Scientist: The target is Replication factor A protein 3 from Metschnikowia.

Target sequence: MDAASIRVNATTLKDFPGRVVRVIGKVTAVDSFADSATLDASGPVHVSTHGAEQFEEGKIYEVIGKCSVSDFKINSYSTMRLSDNLNLDMANKLASMVPKVSELFY

Starting minibinder sequence: MTAEERRRRRRRELIRQVRAHIRYIDNRPPPSGLPEFREQYRYFRRIFDRILRRLESEDGDGLTEEEFQLLSEVLDLLFNLFPQKFDAFLEQQ

Predicted starting complex, target first:
Amino acid sequence: MDAASIRVNATTLKDFPGRVVRVIGKVTAVDSFADSATLDASGPVHVSTHGAEQFEEGKIYEVIGKCSVSDFKINSYSTMRLSDNLNLDMANKLASMVPKVSELFY
Amino acid sequence: MTAEERRRRRRRELIRQVRAHIRYIDNRPPPSGLPEFREQYRYFRRIFDRILRRLESEDGDGLTEEEFQLLSEVLDLLFNLFPQKFDAFLEQQ
């Protein structure tokens, strides 16, 4: 199944409950006991990791996962560490434009 | 130069850049064993292909100015972000 993931940030995530989403953000918190992390992507994005990923605080990642219908936490199934030089402002702007050009991204 | 001539020149430039990115992806297969890198290639390839079809079907006359501005802005963001994602892979080598 080709899971067409929707690019989001904190300001657009809540429009896509139950959908597979992708987000680029900088890790601001890691809670290994709760198997969770928080990314900054124009605001906080909460990610459930299932203990398989090793997020590093202060580093930039792209996370793909299912957006929970109840609390909008992303249940991650793919992560990729990105360059420390990635332009987060441009990544967040791209995510914000997705609703305006949905045919390209859905 | 008229506004329409500037737009046609800009459109041709964008098409050239999109084709260059598609050629890069098609000629540089991702390393085996890195499924997230392969997924990133598919993601960008799909979006660039959709944009290219939209630009080429235009033949200069079908997009509104607002639509063209949105597409141009999206492409500028994608062109900036594309090398940063793949450079991150190379930095891990």
């Amino acid at each position: 199944m080709d899971a067409a993931s929707i690019r989001v940030n904190a300001t657009t995530l809540k429009d896509f409950p139950g959908r597979v989403v992708r987000v680029i953000g900088k890790v601001t918190a890691v809670d290994s006991f709760a198997d969770s992390a928080t990314l900054d992507a124009s605001g906080p994005v909460h990610v459930s990791t299932h203990g398989a990923e090793q997020f590093e605080e202060g580093k930039i990642y792209e996370v793909i996962g299912k957006c929970s219908v109840s609390d909008f936490k992303i249940n991650s199934y793919s992560t990729m560490r990105l360059s420390d030089n990635l332009n987060l402002d441009m990544a967040n702007k791209l995510a914000s434009m997705v609703p305006k050009v949905s045919e390209l991204f859905y | 130069m008229t506004a329409e001539e500037r737009r046609r020149r800009r459109r041709r430039e964008l098409i050239r850049q999109v084709r260059a990115h598609i050629r890069y992806i098609d000629n540089r297969p991702p390393p085996s064993g890195l499924p997230e890198f392969r997924e990133q290639y598919r993601y960008f390839r799909r979006i660039f292909d959709r944009i290219l079809r939209r630009l080429e079907s235009e033949d200069g006359d079908g997009l509104t100015e607002e639509e063209f501005q949105l597409l141009s802005e999206v492409l500028d963001l994608l062109f900036n972000l594309f090398p940063q994602k793949f450079d991150a892979f190379l930095e891990q080598q």

Colleague: Every structure here, and every gain, loss or tie in binding, is computed rather than measured.

Scientist: Would a design with leucine in place of the binder's Tyr43 outcompete the starting one?

Colleague: No, it is predicted to lose. Tyr43, on helix 2, hydrogen-bonds to the target's Arg7 and lies against its Arg7, Arg22 and Phe105. Leucine only grazes the arginines, and binder Glu39 loses its salt bridge to target Arg22. This site probably needs the reach of the ring and its hydroxyl.

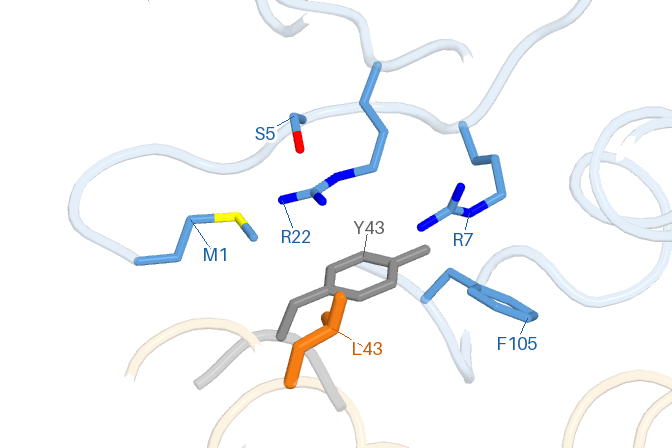
Leucine (orange) in place of binder Tyr43 (gray), with target Arg7, Arg22 and Phe105 in blue. Throughout, dashed lines are the polar contacts of just the one model drawn; only those that persist from model to model count as bonds in the text.

Scientist: Verdict on methionine in place of Lys85, on helix 3?

Colleague: Beneficial, as modelled, so this design becomes the parent for further edits. Lysine forms a salt bridge with target Glu62 and touches Leu82, but sits near the target's positive Arg7 and Arg22. Methionine rests against target Ile24. Removing the repulsion and adding a nonpolar contact likely outweighs losing the bridge.

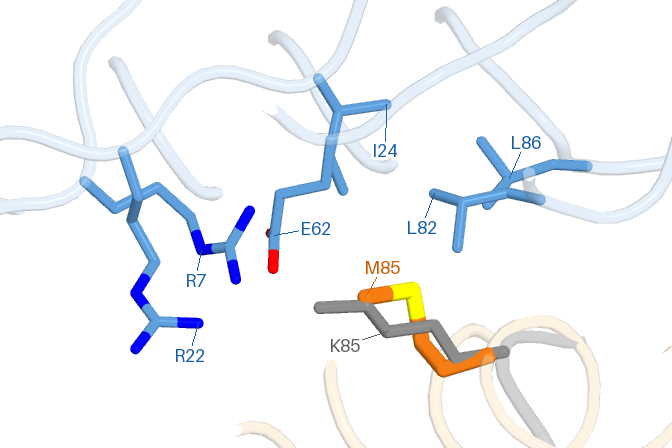
Methionine in place of binder Lys85, with target Arg7, Arg22, Ile24 and Glu62.

Scientist: Does serine in place of Ala88 make a better or a worse binder?

Colleague: Neither; predicted binding stays comparable. This loop alanine touches target Ser83. Serine keeps that contact, adds target Leu82 and hydrogen-bonds to the backbone of target Arg81. The bond may only repay the cost of taking the hydroxyl out of water. Alanine stays.

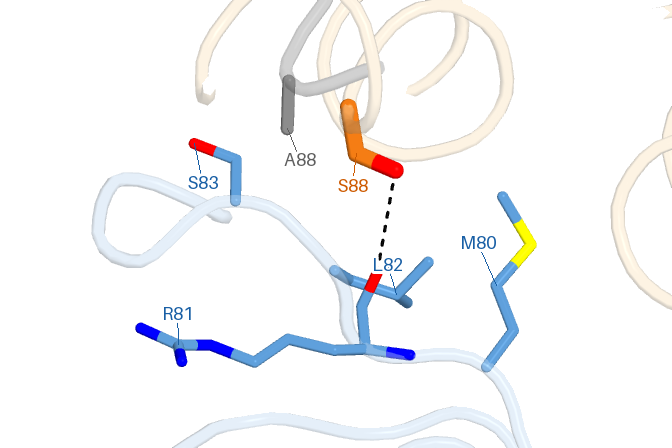
Serine in place of binder Ala88, with target Arg81, Leu82 and Ser83.

Scientist: Would the design with glutamine in place of Asn80 outcompete the parent?

Colleague: Plausibly not; the predictions look evenly matched. Either amide leans from helix 3 onto target Met90, so the extra length seems to offer little, and the parent stands.

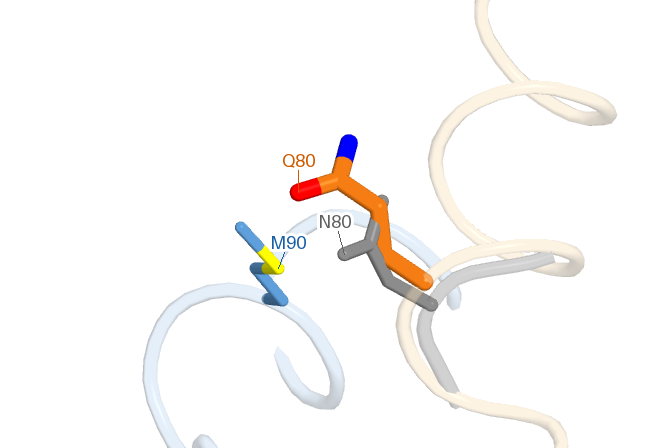
Glutamine in place of binder Asn80, with target Met90.

Scientist: Verdict on phenylalanine in place of Val74?

Colleague: Strongly detrimental, by prediction. Valine, on helix 3, fits against the target's Met97, Val101 and Phe105. The ring trades Phe105 for target Leu94. On helix 2, binder Glu36 and Gln40 lose target Met80, and Tyr43 loses its hydrogen bond to target Arg7. I infer that the rigid bulk shifts how the binder sits.

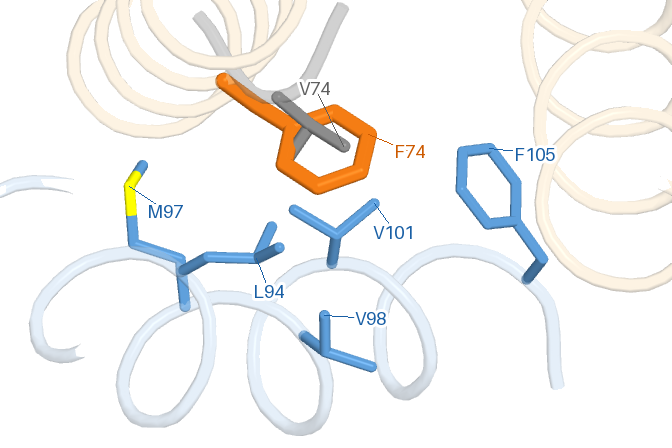
Phenylalanine in place of binder Val74, with target Leu94, Met97, Val101 and Phe105.

Scientist: Is the binder better or worse with aspartate in place of Arg46?

Colleague: Neither; it is expected to stay comparable. Arginine, on helix 2, only brushes the target's Asp2 and Ala4, and aspartate only brushes its Ala3. Such faint contact may be why reversing the charge matters so little. The parent is kept.

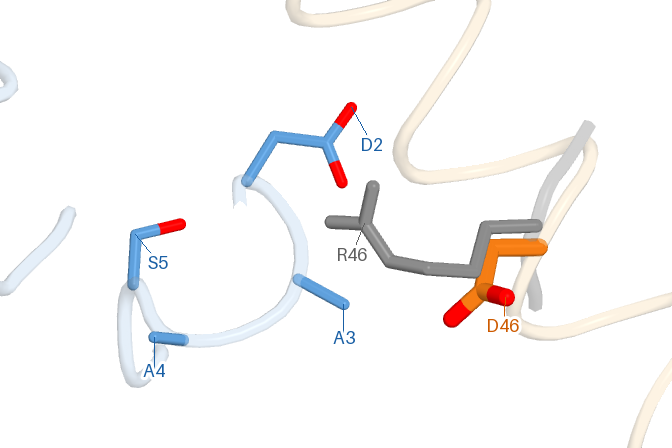
Aspartate in place of binder Arg46, with target Asp2, Ala3 and Ala4.

Scientist: Would phenylalanine in place of Arg46 let the design outcompete the parent?

Colleague: Probably not; they are modelled as even. The ring settles on target Ala3, a closer contact than arginine makes, but an alanine near the chain's end presumably offers little surface to bury. Arginine remains.

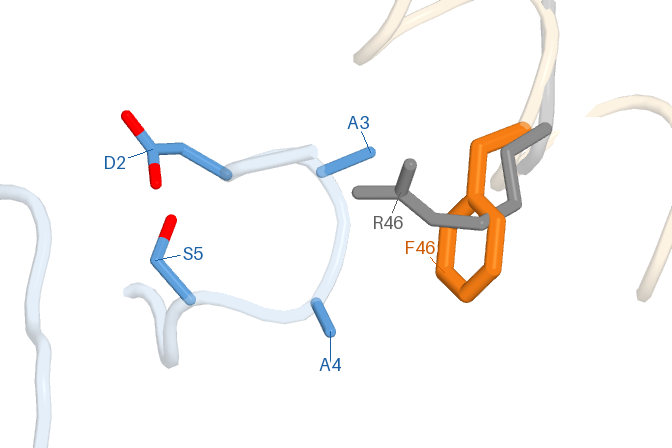
Phenylalanine in place of binder Arg46, with target Asp2, Ala3 and Ala4.

Scientist: Verdict on threonine in place of Gln40?

Colleague: Neutral in the predictions, so it is not adopted. Glutamine, on helix 2, hydrogen-bonds to target Glu62 and lies against target Met80. The shorter threonine gives up both and hardly reaches Glu62, which suggests that the hydrogen bond is dispensable.

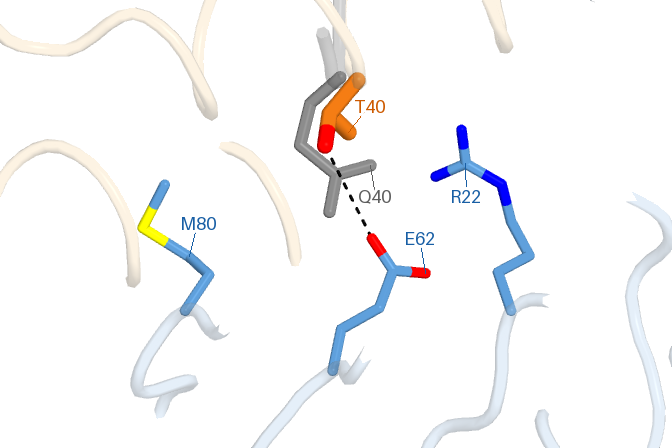
Threonine in place of binder Gln40, with target Glu62 and Met80.

Scientist: Does tryptophan in place of Glu36 turn this into a better or a worse binder?

Colleague: Neither; computed binding is similar. From helix 2, glutamate touches target Met80, while tryptophan spreads over the target's Glu62, Met80 and Leu82. Binder Gln40 loses its own contact with Met80, perhaps offsetting the wider coverage. The parent stays.

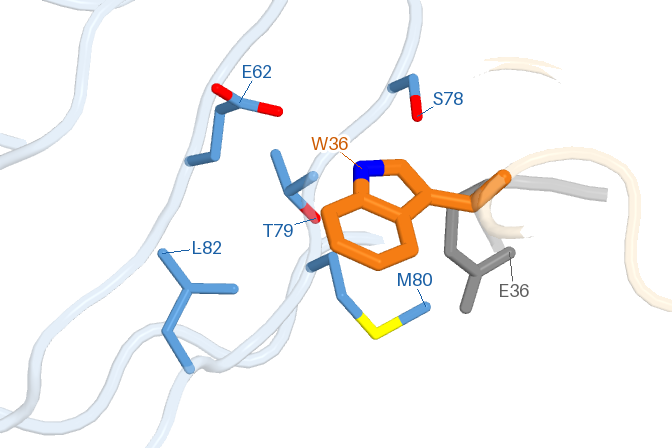
Tryptophan in place of binder Glu36, with target Glu62, Met80 and Leu82.

Scientist: Would a design with arginine in place of Glu36 beat the parent?

Colleague: Plausibly not; the prediction is a tie, and glutamate stays. Arginine exchanges the contact with target Met80 for a hydrogen bond to the backbone of target Thr79. With acidic, aromatic and basic residues faring alike, this position looks permissive.

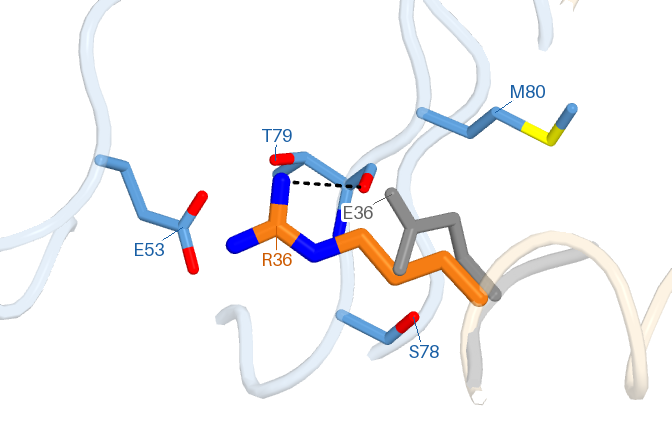
Arginine in place of binder Glu36, with target Thr79 and Met80.

Scientist: Verdict on methionine in place of Val74?

Colleague: Neutral, as computed. Methionine meets the target's Met97, Val101 and Phe105, just as valine does. Its flexible chain can probably adapt to a space that phenylalanine's ring cannot. With nothing gained, valine is retained.

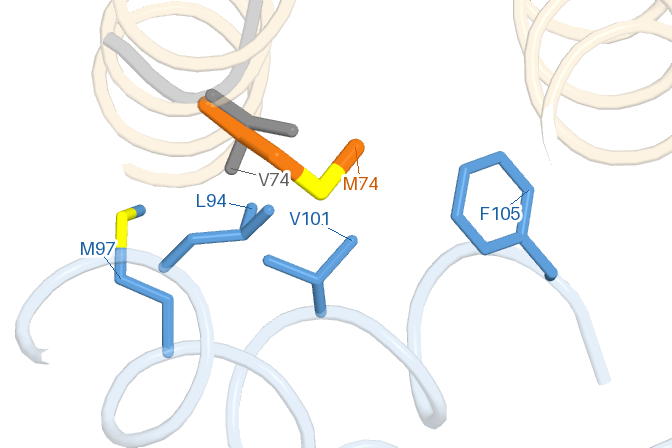
Methionine in place of binder Val74, with target Met97, Val101 and Phe105.

Scientist: Better or worse with isoleucine in place of Leu77?

Colleague: Neither; expected binding is comparable. Both isomers reach from helix 3 to the target's Met90, Lys93 and Leu94, so nonpolar bulk seems to matter more here than where the side chain branches. Leucine stays.

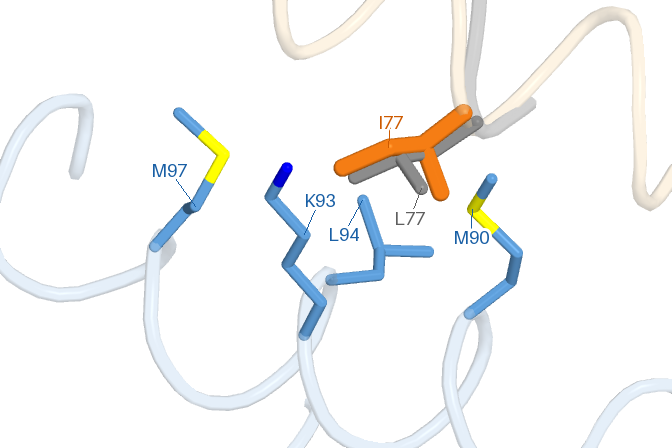
Isoleucine in place of binder Leu77, with target Met90, Lys93 and Leu94.

Scientist: Would the design with isoleucine in place of Arg50 outcompete the parent?

Colleague: Likely not; they are predicted to be level. Arginine, on helix 2, lies along target Leu104 and hydrogen-bonds to the backbone of target Tyr106. Isoleucine instead meets target Phe105, which binder Ile47 and Val74 no longer contact. That looks like a reshuffle with no net gain, and the parent holds.

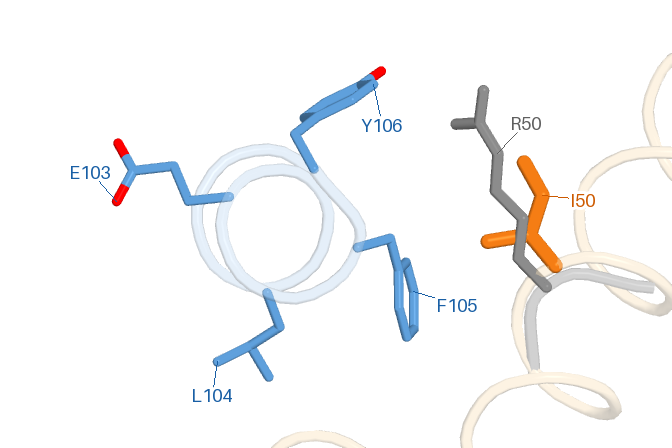
Isoleucine in place of binder Arg50, with target Leu104, Phe105 and Tyr106.

Scientist: Verdict on asparagine in place of Glu39?

Colleague: Neutral, as modelled. Glutamate, on helix 2, forms a salt bridge with target Arg22 and touches target Ile64, whereas asparagine rests against target Asp2. The contacts don't explain why losing the bridge costs so little. Glutamate remains.

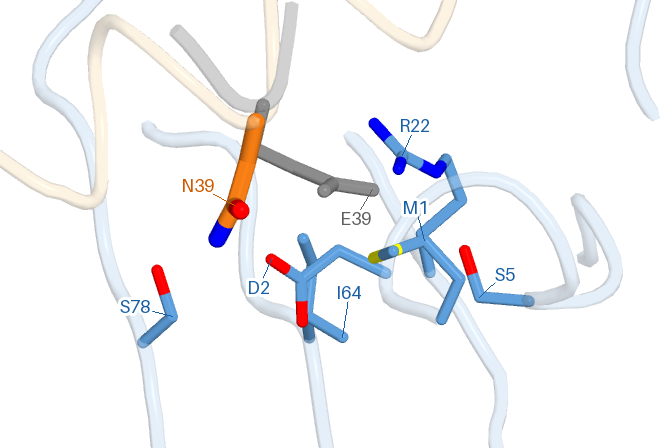
Asparagine in place of binder Glu39, with target Asp2, Arg22 and Ile64.

Scientist: How do you assess isoleucine in place of Leu70: better or worse?

Colleague: Neither; predicted binding is much the same. In the parent, this helix 3 leucine only skims the target's Met97, Lys100 and Val101. Isoleucine sits closer against the latter two, but binder Val74 loses target Val101 and binder Leu81 loses target Leu86, possibly cancelling any gain. Leucine is kept.

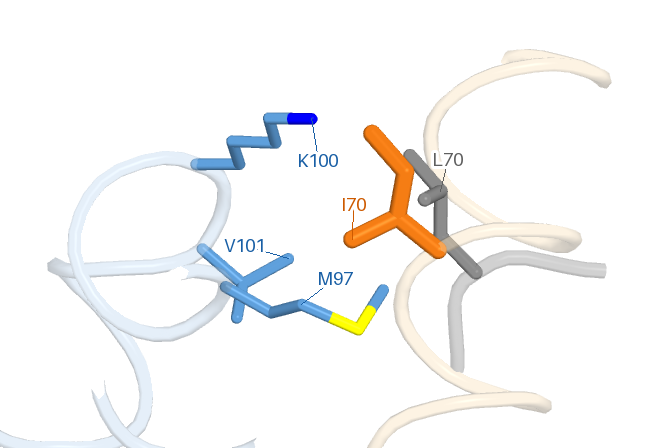
Isoleucine in place of binder Leu70, with target Met97, Lys100 and Val101.

Scientist: Would a design with proline in place of Gln40 outcompete the parent?

Colleague: Yes, it is predicted to, and it becomes the new parent. Proline drops the hydrogen bond to target Glu62 but, unlike threonine, stays against target Met80. Binder Leu70 gains contact with target Val101 and binder Asp87 hydrogen-bonds to target Ser83, while binder Glu36 leaves Met80. Proline often disrupts helices, but here its compact ring may help seat helix 2; the contacts alone don't settle it.

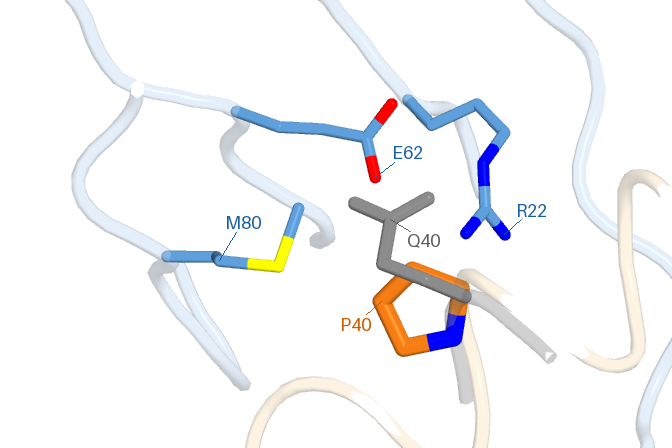
Proline in place of binder Gln40, with target Arg22, Glu62 and Met80.

Scientist: Verdict on phenylalanine in place of Arg42?

Colleague: Neutral, by prediction. Neither side chain makes lasting contact with the target from this helix 2 position, which probably explains the tie. Arginine stays.

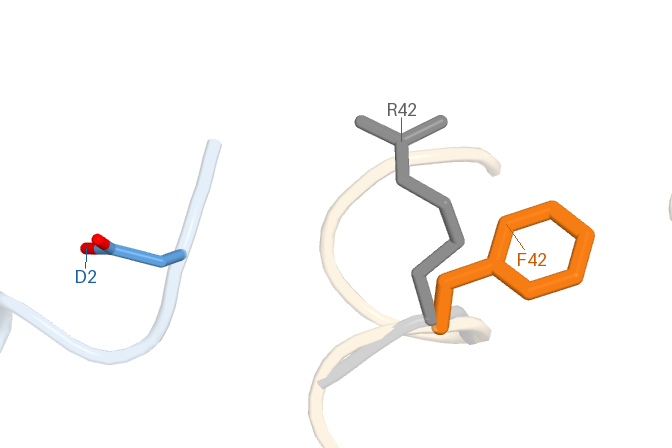
Phenylalanine in place of binder Arg42, with target Asp2.

Scientist: Does glutamine in place of Met85 make a better or a worse binder?

Colleague: A worse binder, as computed. In this parent, methionine lies against the target's Ile24 and Leu82. Glutamine keeps Leu82 and hydrogen-bonds to target Glu62, but loses Ile24, and the bond from binder Asp87 to target Ser83 also goes. Since lysine and glutamine both engage Glu62 and both trail methionine, nonpolar contact appears to be worth more here.

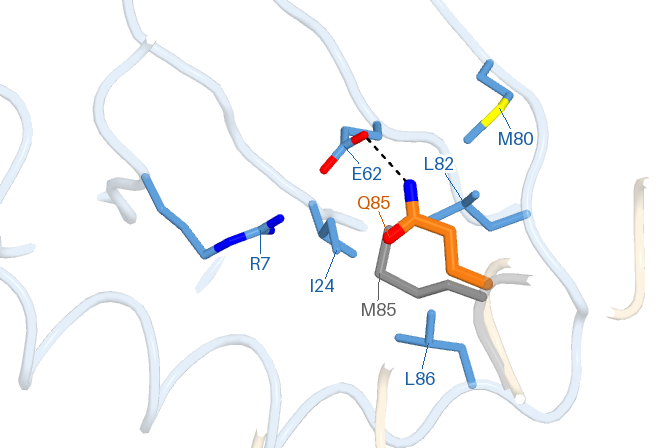
Glutamine in place of binder Met85, with target Ile24, Glu62 and Leu82.

Scientist: Which design is best overall?

Colleague: The one carrying methionine in place of Lys85 and proline in place of Gln40. It is predicted to bind far better than the start, and its interface is modelled with confidence.

Its sequence: MTAEERRRRRRRELIRQVRAHIRYIDNRPPPSGLPEFREPYRYFRRIFDRILRRLESEDGDGLTEEEFQLLSEVLDLLFNLFPQMFDAFLEQQ

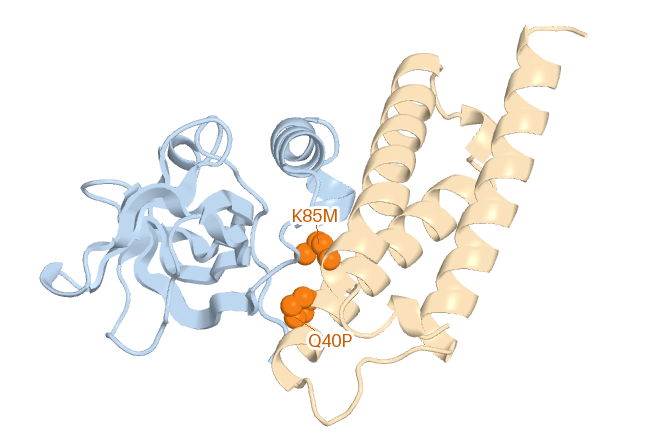
The final complex, with the target pale blue, the binder pale orange and the binder's Pro40 and Met85 side chains as orange spheres.

Scientist: So what does this target want from a binder?

Colleague: The predictions favor a nonpolar face on helix 3, where binder Leu70, Leu71, Val74, Leu77, Leu78 and Leu81 cover the target's Leu86 and its helical stretch from Met90 to Phe105. Position 74 suits a small or flexible side chain, and 70 and 77 accept leucine or isoleucine. Position 85 does best with methionine against target Ile24 and Leu82.

On helix 2, they favor tyrosine at 43 against target Arg7 and Arg22, and proline at 40 against target Met80. Binder Ile47 and Ile51 meet target Phe105 and Leu104, and binder Glu73 pairs with target Lys93, though no edit tests them.

They argue against phenylalanine at 74, shrinking Tyr43 to leucine, and lysine or glutamine at 85. The edits at binder positions 36, 39, 42, 46, 50, 80 and 88 leave predicted binding about the same, so an added hydrogen bond or contact is not in itself a reason to expect a gain.